# Tuning a minibinder against an AhpC/TSA family protein

The target is a bacterial AhpC/TSA family protein.

Target sequence: MSNQNEDKTIFNAPAFDVNLWIDADGNKTNPIELSDFQGKFKVIYCFQSWCLGCHSQGLPALQKMVEALKNKDEVEFLAIQTVFEGHDANTFEKMVETQAKYNLKIPFGHDPGDETTGNRSKILTNYQTGGTPWFIFIDKHDKVVFADFHLNVENAIEFLKTV

Starting binder: MILEEYRRLLTDGPEAYEKVKRVKREYDRIERKLSPSQRERFLELFAERAPEWERKGLSAAEIYEELIAIVREVIAED

Predicted starting complex, target first:
């Protein structure tokens, strides 16, 4: 698979296929799927609870975006713990703690993978993420239009306000 | 809009982006050396210093350089 930072075309967003979710209030909820957000612009943040770059860069960036877009119903934010290592540390419970720590009132999914993916996150596999932190933007037609470890938060906010 | 056009729009442009990518790669390499207790210490120092970085308007690359400095301090404490 080629580097996510190279000239890739826009592609159809795969299903999430993630079974364990908490809602914006931290309560366990039914699985959330891409099809739940038809017609919306979707921002997916991928992290692992032990990931220092996630805490120092990605989660603060996500906080800023969520706050700036809180009144824009056309944009949905999700965070997914895409576990590909450290399964004993990157637990469902640590994901719940992370949501609370950052006061992120958005759904969080826990994606530890299974036998079919060699115990590596299904999002990592299906979206071919570069690890964590990772941002995925999915447009209103379910096309992945941006996938990268890094974004300029102010540019992203400006863009998202126009969708 | 193609993925590369979105990357240019949503990041700091190709020159700044390549700098961030380079510094991030170095950060990842040294950050992996931290023990669990050292990771906790790193996050304490990060929380203490990050408001100053935001006030100064540091670039993403400059922030990664500060994170590298914290990793080195944490290693040196032990």
């Amino acid at each position: 698979m080629s580097n996510q930072n190279e000239d890739k075309t826009i592609f159809n967003a795969p299903a999430f296929d993630v079974n364990l979710w908490i809602d914006a209030d931290g309560n366990k909820t039914n699985p959330i799927e891409l099809s739940d957000f038809q017609g919306k612009f979707k921002v997916i943040y991928c992290f692992q609870s032990w990931c220092l770059g996630c805490h120092s860069q990605g989660l603060p960036a996500l906080q800023k975006m969520v706050e700036a877009l809180k009144n824009k119903d056309e944009v949905e934010f999700l965070a997914i713990q895409t576990v590909f290592e450290g399964h004993d540390a990157n637990t469902f419970e640590k994901m719940v703690e992370t949501q609370a720590k950052y006061n992120l009132k958005i759904p969080f999914g826990h994606d530890p993978g299974d036998e079919t993916t060699g115990n590596r996150s299904k999002i990592l596999t299906n979206y071919q993420t570069g690890g964590t932190p990772w941002f995925i933007f999915i447009d209103k037609h379910d096309k992945v239009v941006f996938a990268d470890f890094h974004l300029n938060v102010e540019n992203a906010i400006e863009f998202l306000k126009t969708v | 809009m193609i993925l590369e056009e979105y990357r240019r729009l949503l990041t700091d442009g190709p020159e700044a982006y390549e700098k961030v990518k380079r510094v991030k790669r170095e950060y990842d390499r040294i950050e992996r050396k931290l023990s669990p207790s050292q990771r906790e210490r790193f996050l304490e120092l990060f929380a203490e210093r990050a408001p100053e970085w935001e006030r100064k308007g540091l670039s993403a690359a400059e922030i990664y350089e500060e994170l590298i400095a914290i990793v080195r301090e944490v290693i040196a404490e032990d």

Every structure and binding effect here is a computed estimate that only experiments could confirm.

## Step 1: E4K + Y17R

Is E4K + Y17R affinity-enhancing, affinity-reducing or neutral?

Result: Predicted to be neutral. E4K removes a negative charge near target D7 but makes no lasting contact. Binder Y17 hydrogen-bonds to target D148 and rests against F149, whereas arginine forms salt bridges with target E6 and D148. The gains in charge pairing may offset the lost ring packing. The starting design remains the parent.

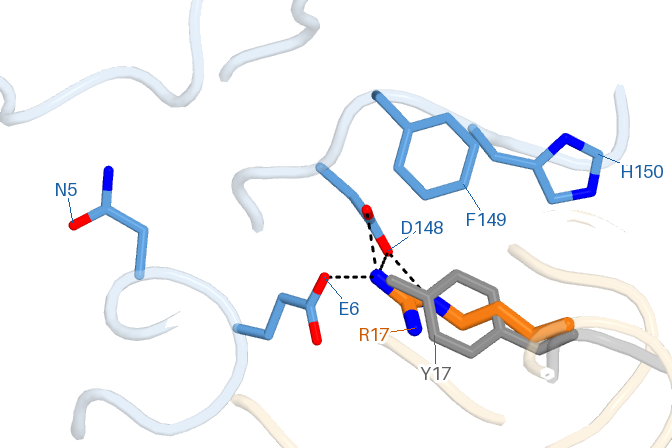
Y17R, with the old side chain in gray, the new one in orange, and target residues including E6, D148 and F149 in blue. The close-ups each come from a single predicted structure, whose polar contacts are dashed; the text follows the consensus of the predictions, so the two can differ.

## Step 2: Y17L + V20F

Is there any binding penalty from Y17L + V20F?

Result: Yes, a predicted penalty, so the parent stays. Binder L17 touches target H150 but gives up tyrosine's hydrogen bond to D148. Binder F20 meets target F149 and H150, just as valine does. Position 17 may need a polar group, though the extra bulk at 20 could also be responsible.

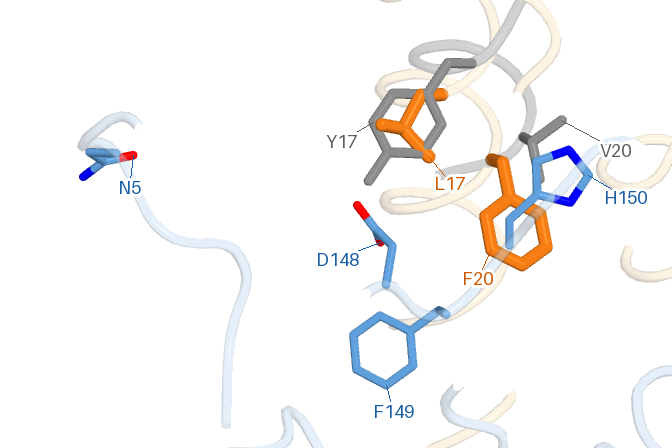
Y17L + V20F beside target D148, F149 and H150.

## Step 3: L3Q + E54Q

What happens to affinity when L3Q + E54Q is introduced?

Result: Predicted affinity holds steady. Binder Q3 keeps leucine's contacts with target T9 and V145 and adds hydrogen bonds to the backbone of T9 and V144. E54Q gives up a salt bridge to target K64. These effects may cancel, or both may be small. Neither mutation is kept.

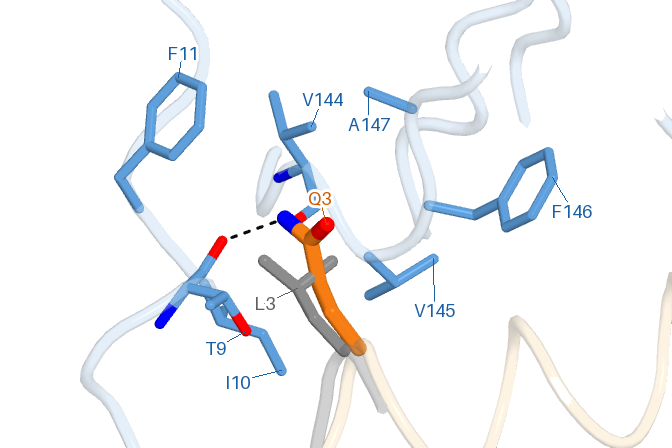
L3Q beside target T9, I10, V144 and V145.

## Step 4: Y6L + Y17R

How would a binder carrying Y6L + Y17R fare against the target?

Result: Likely on par with the parent, which stays. Like tyrosine, binder L6 lies against target V145 and F159, suggesting that a smaller hydrophobic side chain suffices, although binder L9 and L10 lose touch with target F159. Binder R17 again pairs with target E6 and D148.

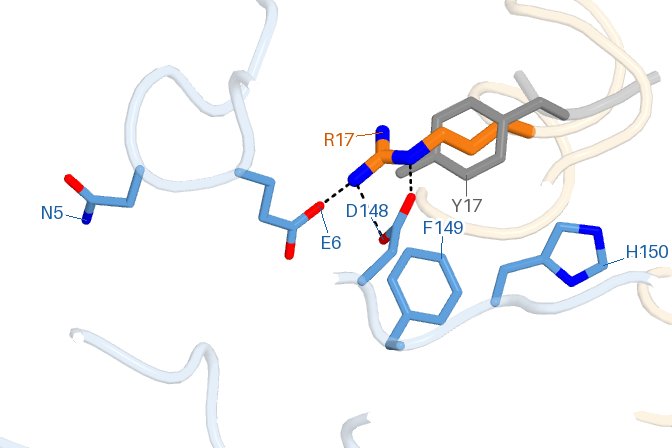
Y17R beside target E6, D148 and H150.

## Step 5: Y64H + L67D

Does Y64H + L67D enhance affinity, reduce it or leave it alone?

Result: It enhances predicted affinity, and this variant becomes the parent. On the binder's fourth helix, Y64 and L67 simply rest against target Q57 and S56, respectively. Histidine and aspartate each form a hydrogen bond with the same partner, and binder Y27 gains contact with target L52 and G53. Matching polar residues with polar partners plausibly helps, but the two mutations' contributions cannot be separated.

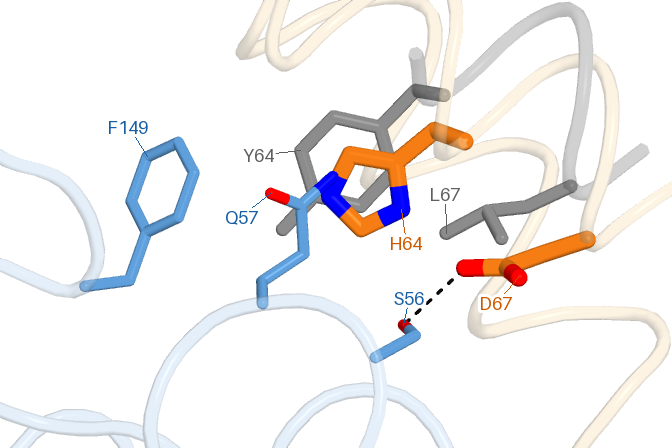
Y64H + L67D beside target S56 and Q57.

## Step 6: T11Y + R39M

Does T11Y + R39M carry a binding penalty?

Result: Yes, a large predicted penalty, and the pair is dropped. Binder Y11 gains a hydrogen bond to target D148 but loses threonine's contact with H150, and binder D12 loses its hydrogen bond to that histidine. Binder M39 still touches target W50 and L52 but cannot reproduce arginine's hydrogen bond to the W50 backbone. A bulky ring may unsettle the binder's loop at 11, though either mutation could be at fault.

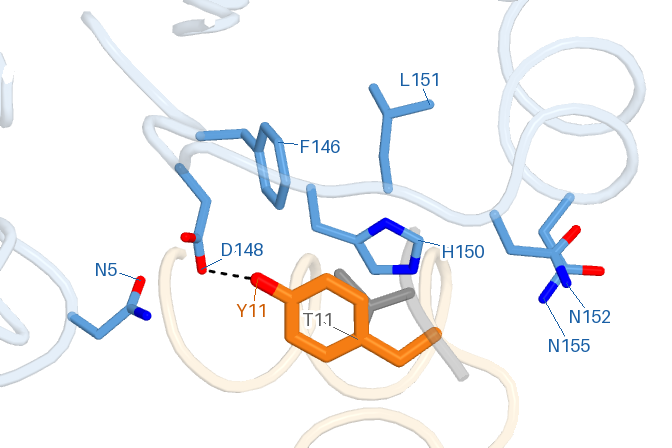
T11Y beside target F146, D148, H150 and N155.

## Step 7: Y6R + E31M

How does affinity respond to Y6R + E31M?

Result: Predicted affinity falls sharply, so the parent stays. Binder Y6 covers target V145, F146 and F159, and arginine leaves this hydrophobic patch for a salt bridge with D148. E31M nearly removes a contact with target L52. Since leucine is tolerated at position 6, uncovering the patch is a plausible cause, although E31M may contribute.

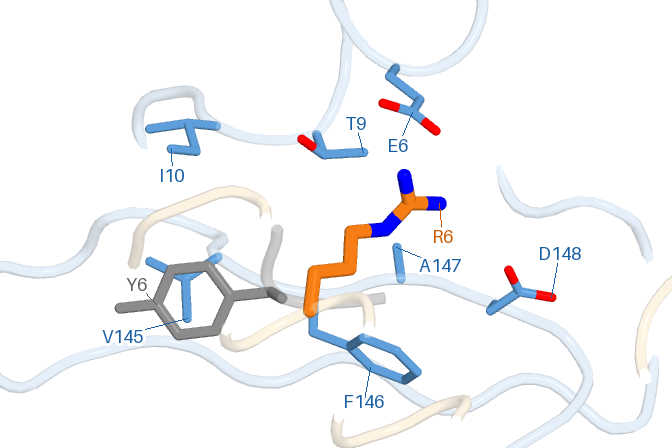
Y6R beside target V145, F146 and D148.

## Step 8: E31Y + F46H

Were the binder to carry E31Y + F46H, how would it compare with the parent?

Result: Likely worse, so neither mutation is kept. Binder Y31 touches target L52, as glutamate does. Binder F46 spans target H55 and S56, while the smaller, more polar histidine reaches only H55. Binder Y27 and R39 also lose hydrogen bonds to the target's backbone. Poorer coverage of this target helix may explain the decline.

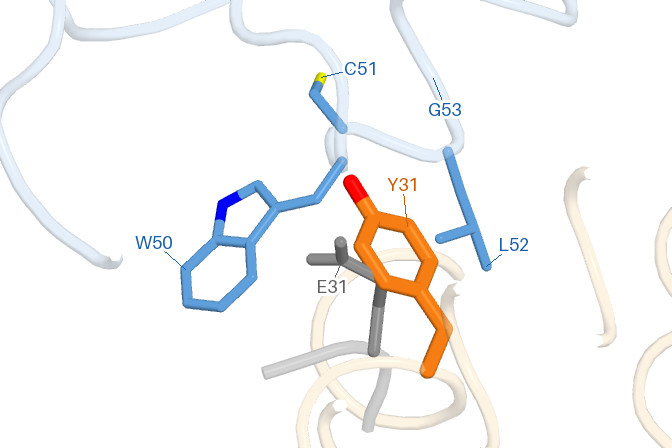
E31Y beside target W50, L52 and G53.

## Step 9: F46Y + H64Y

Should F46Y + H64Y be classed as affinity-enhancing, affinity-reducing or neutral?

Result: Strongly affinity-enhancing in the prediction, making this the new parent. Binder Y46 keeps the ring contacts with target H55 and S56, reaches L52, and hydrogen-bonds to the H55 backbone. H64Y restores the original tyrosine, which touches target Q57 without histidine's hydrogen bond. The added hydroxyl at 46 is an appealing explanation, though it is never tested alone.

Binder P36 and L43 also gain contact with target W50. Meanwhile, binder R39 loses its hydrogen bond to that residue and binder E31 leaves target L52, suggesting that neither interaction is essential.

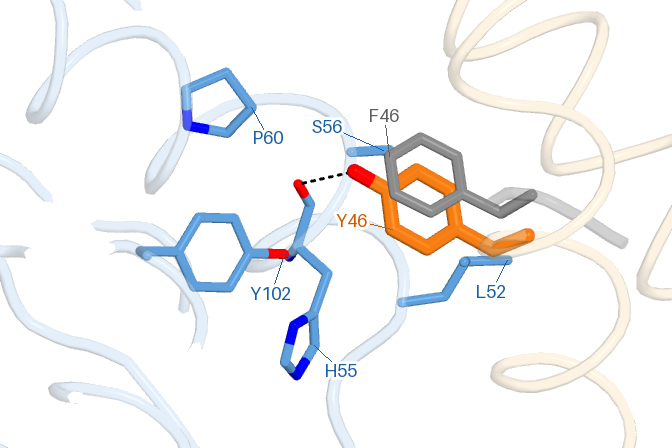
F46Y beside target L52, H55 and S56.

## Step 10: I2T + F42A

Is there a binding cost to I2T + F42A?

Result: None; it is a predicted bonus, and both mutations join the parent. Binder position 2 only grazes target I10 with either side chain. F42A removes a ring that leans on target L52, leaving an alanine that scarcely reaches it. The contacts do not explain this gain.

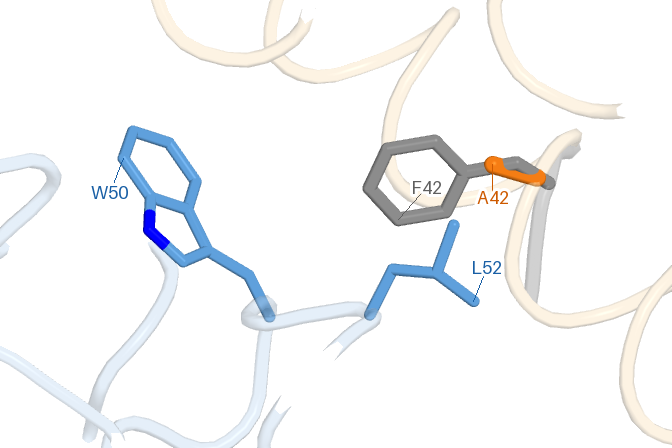
F42A beside target W50 and L52.

## Step 11: K21Q + K24M

What does K21Q + K24M do to affinity?

Result: Computed affinity holds steady, and the parent stays. Both binder lysines lie against target F149, as do their uncharged replacements. This ring seems to need side chains to lean on more than it needs positive charge.

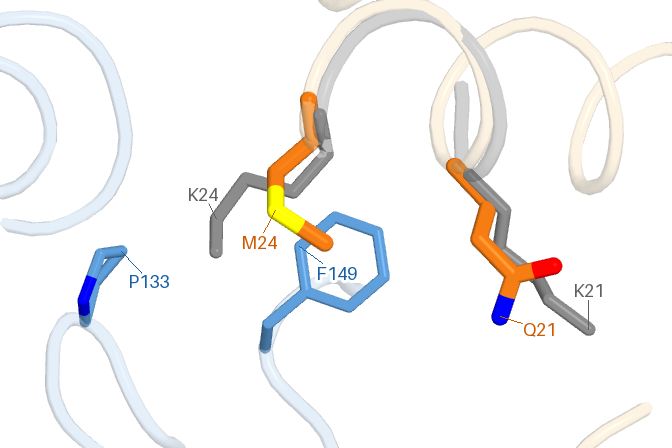
K21Q + K24M beside target P133 and F149.

## Step 12: L3R + P36A

How would the binder fare with L3R + P36A?

Result: Likely level with the parent, so the pair is not kept. Binder R3 retains most of leucine's contacts, including target I10 and V145, and hydrogen-bonds to the T9 backbone. Its long carbon stem may stand in for leucine. Binder A36 touches target W50, as proline does.

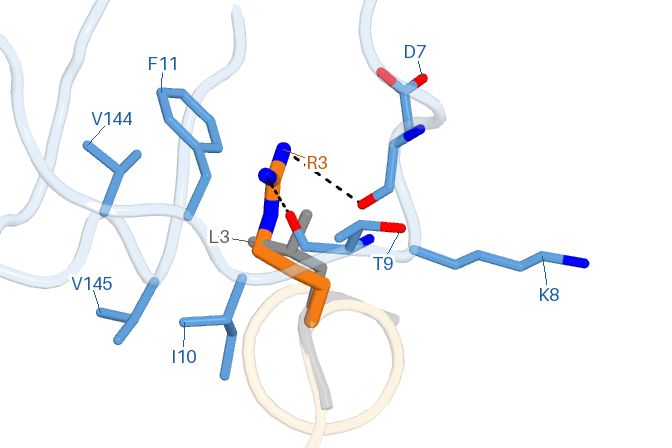
L3R beside target K8, T9, I10 and V145.

## Step 13: L3E + Y6L

Is L3E + Y6L favorable, unfavorable or neutral for affinity?

Result: Predicted to be neutral, leaving the parent in place. Binder E3 hydrogen-bonds to target T9 but gives up leucine's contacts with D7, K8 and V145. Binder L6 loses tyrosine's contact with target I10 yet still covers V145 and F159, which again may be all that position requires.

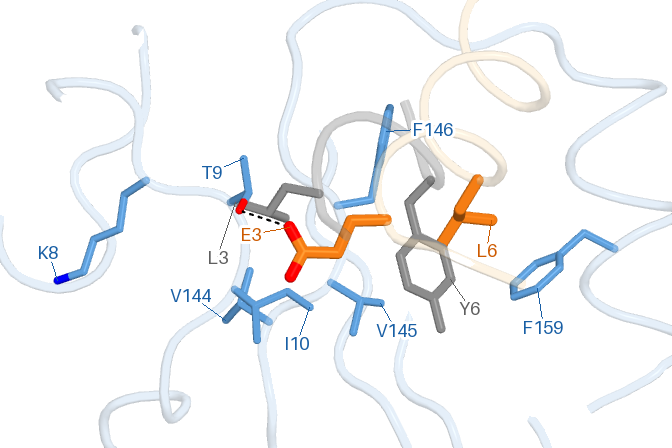
L3E + Y6L beside target T9, I10, V145 and F159.

## Step 14: L3F + Y27F

Any binding penalty from L3F + Y27F?

Result: None predicted, and no bonus either, so the parent stays. Binder F3 leaves target D7 and spreads onto V144, F146 and A147. Y27F keeps a ring against target L52 but removes the hydroxyl that bonds to the G53 backbone. Broader packing could offset the lost bond, or neither may matter much.

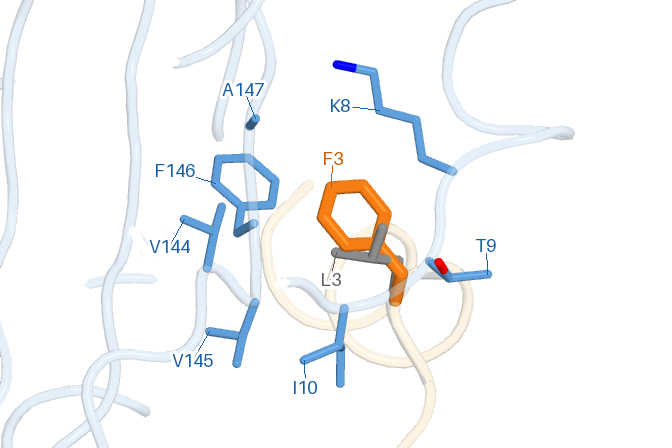
L3F beside target V144, V145, F146 and A147.

## Step 15: L3F + A60V

What happens to affinity with L3F + A60V?

Result: Predicted affinity is about unchanged, and the parent stays. Binder F3 makes the same broad contacts as before. Binder V60 keeps alanine's backbone hydrogen bond to target Q57 and also reaches H150. With L3F in two neutral pairs, extra contact at position 3 appears to offer little.

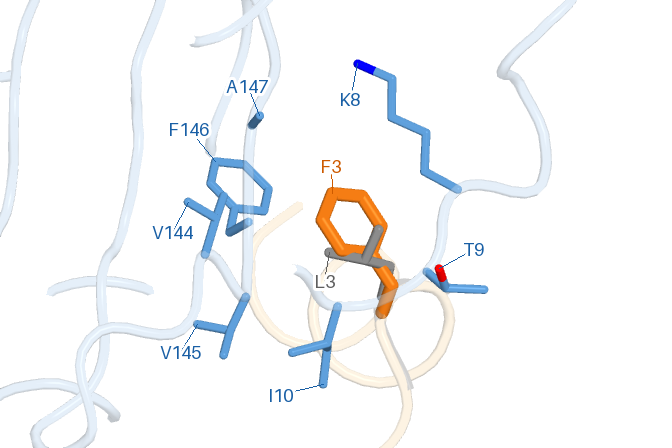
L3F beside target K8, T9, I10 and V145.

## The best design: I2T + F42A + F46Y + L67D

The best design comes from step 10 and is predicted to bind far better than the start.

Final sequence: MTLEEYRRLLTDGPEAYEKVKRVKREYDRIERKLSPSQRERALELYAERAPEWERKGLSAAEIYEEDIAIVREVIAED

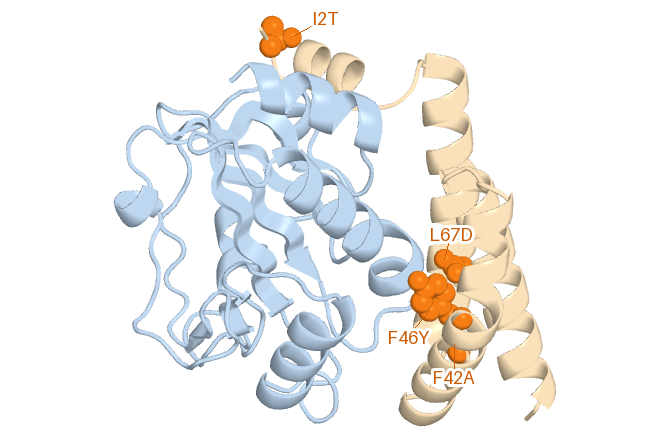
The final complex, with the target in pale blue, the binder in pale orange, and side chains that differ from the start as orange spheres.

## What this target wants from a binder

The predictions favor hydrophobic cover for target F137, V145, F146 and F159, supplied by binder Y6, L9 and L10. Leucine also serves at position 6. In the adjoining binder loop, the small polar residues T11 and D12 engage target H150, N152 and N155. Binder position 17 seems to need a polar partner for target D148, either tyrosine or arginine.

Along target W50 to Q57, the predictions favor packing combined with hydrogen bonds. Binder L43 supplies hydrophobic contact, Y46 bonds to the target's H55 backbone, and binder D67 bonds to target S56. Binder Y64 rests on target Q57, and position 42 needs no large ring. Binder positions 3, 21 and 24 accept varied side chains without predicted benefit.

The predictions most strongly disfavor Y6R + E31M and T11Y + R39M, followed by Y17L + V20F and E31Y + F46H. Because these are pairs, the lessons are tentative: avoid charge at binder position 6, bulk at 11, loss of polarity at 17 and a smaller polar ring at 46. A new salt bridge or hydrogen bond may count for little if it displaces existing packing.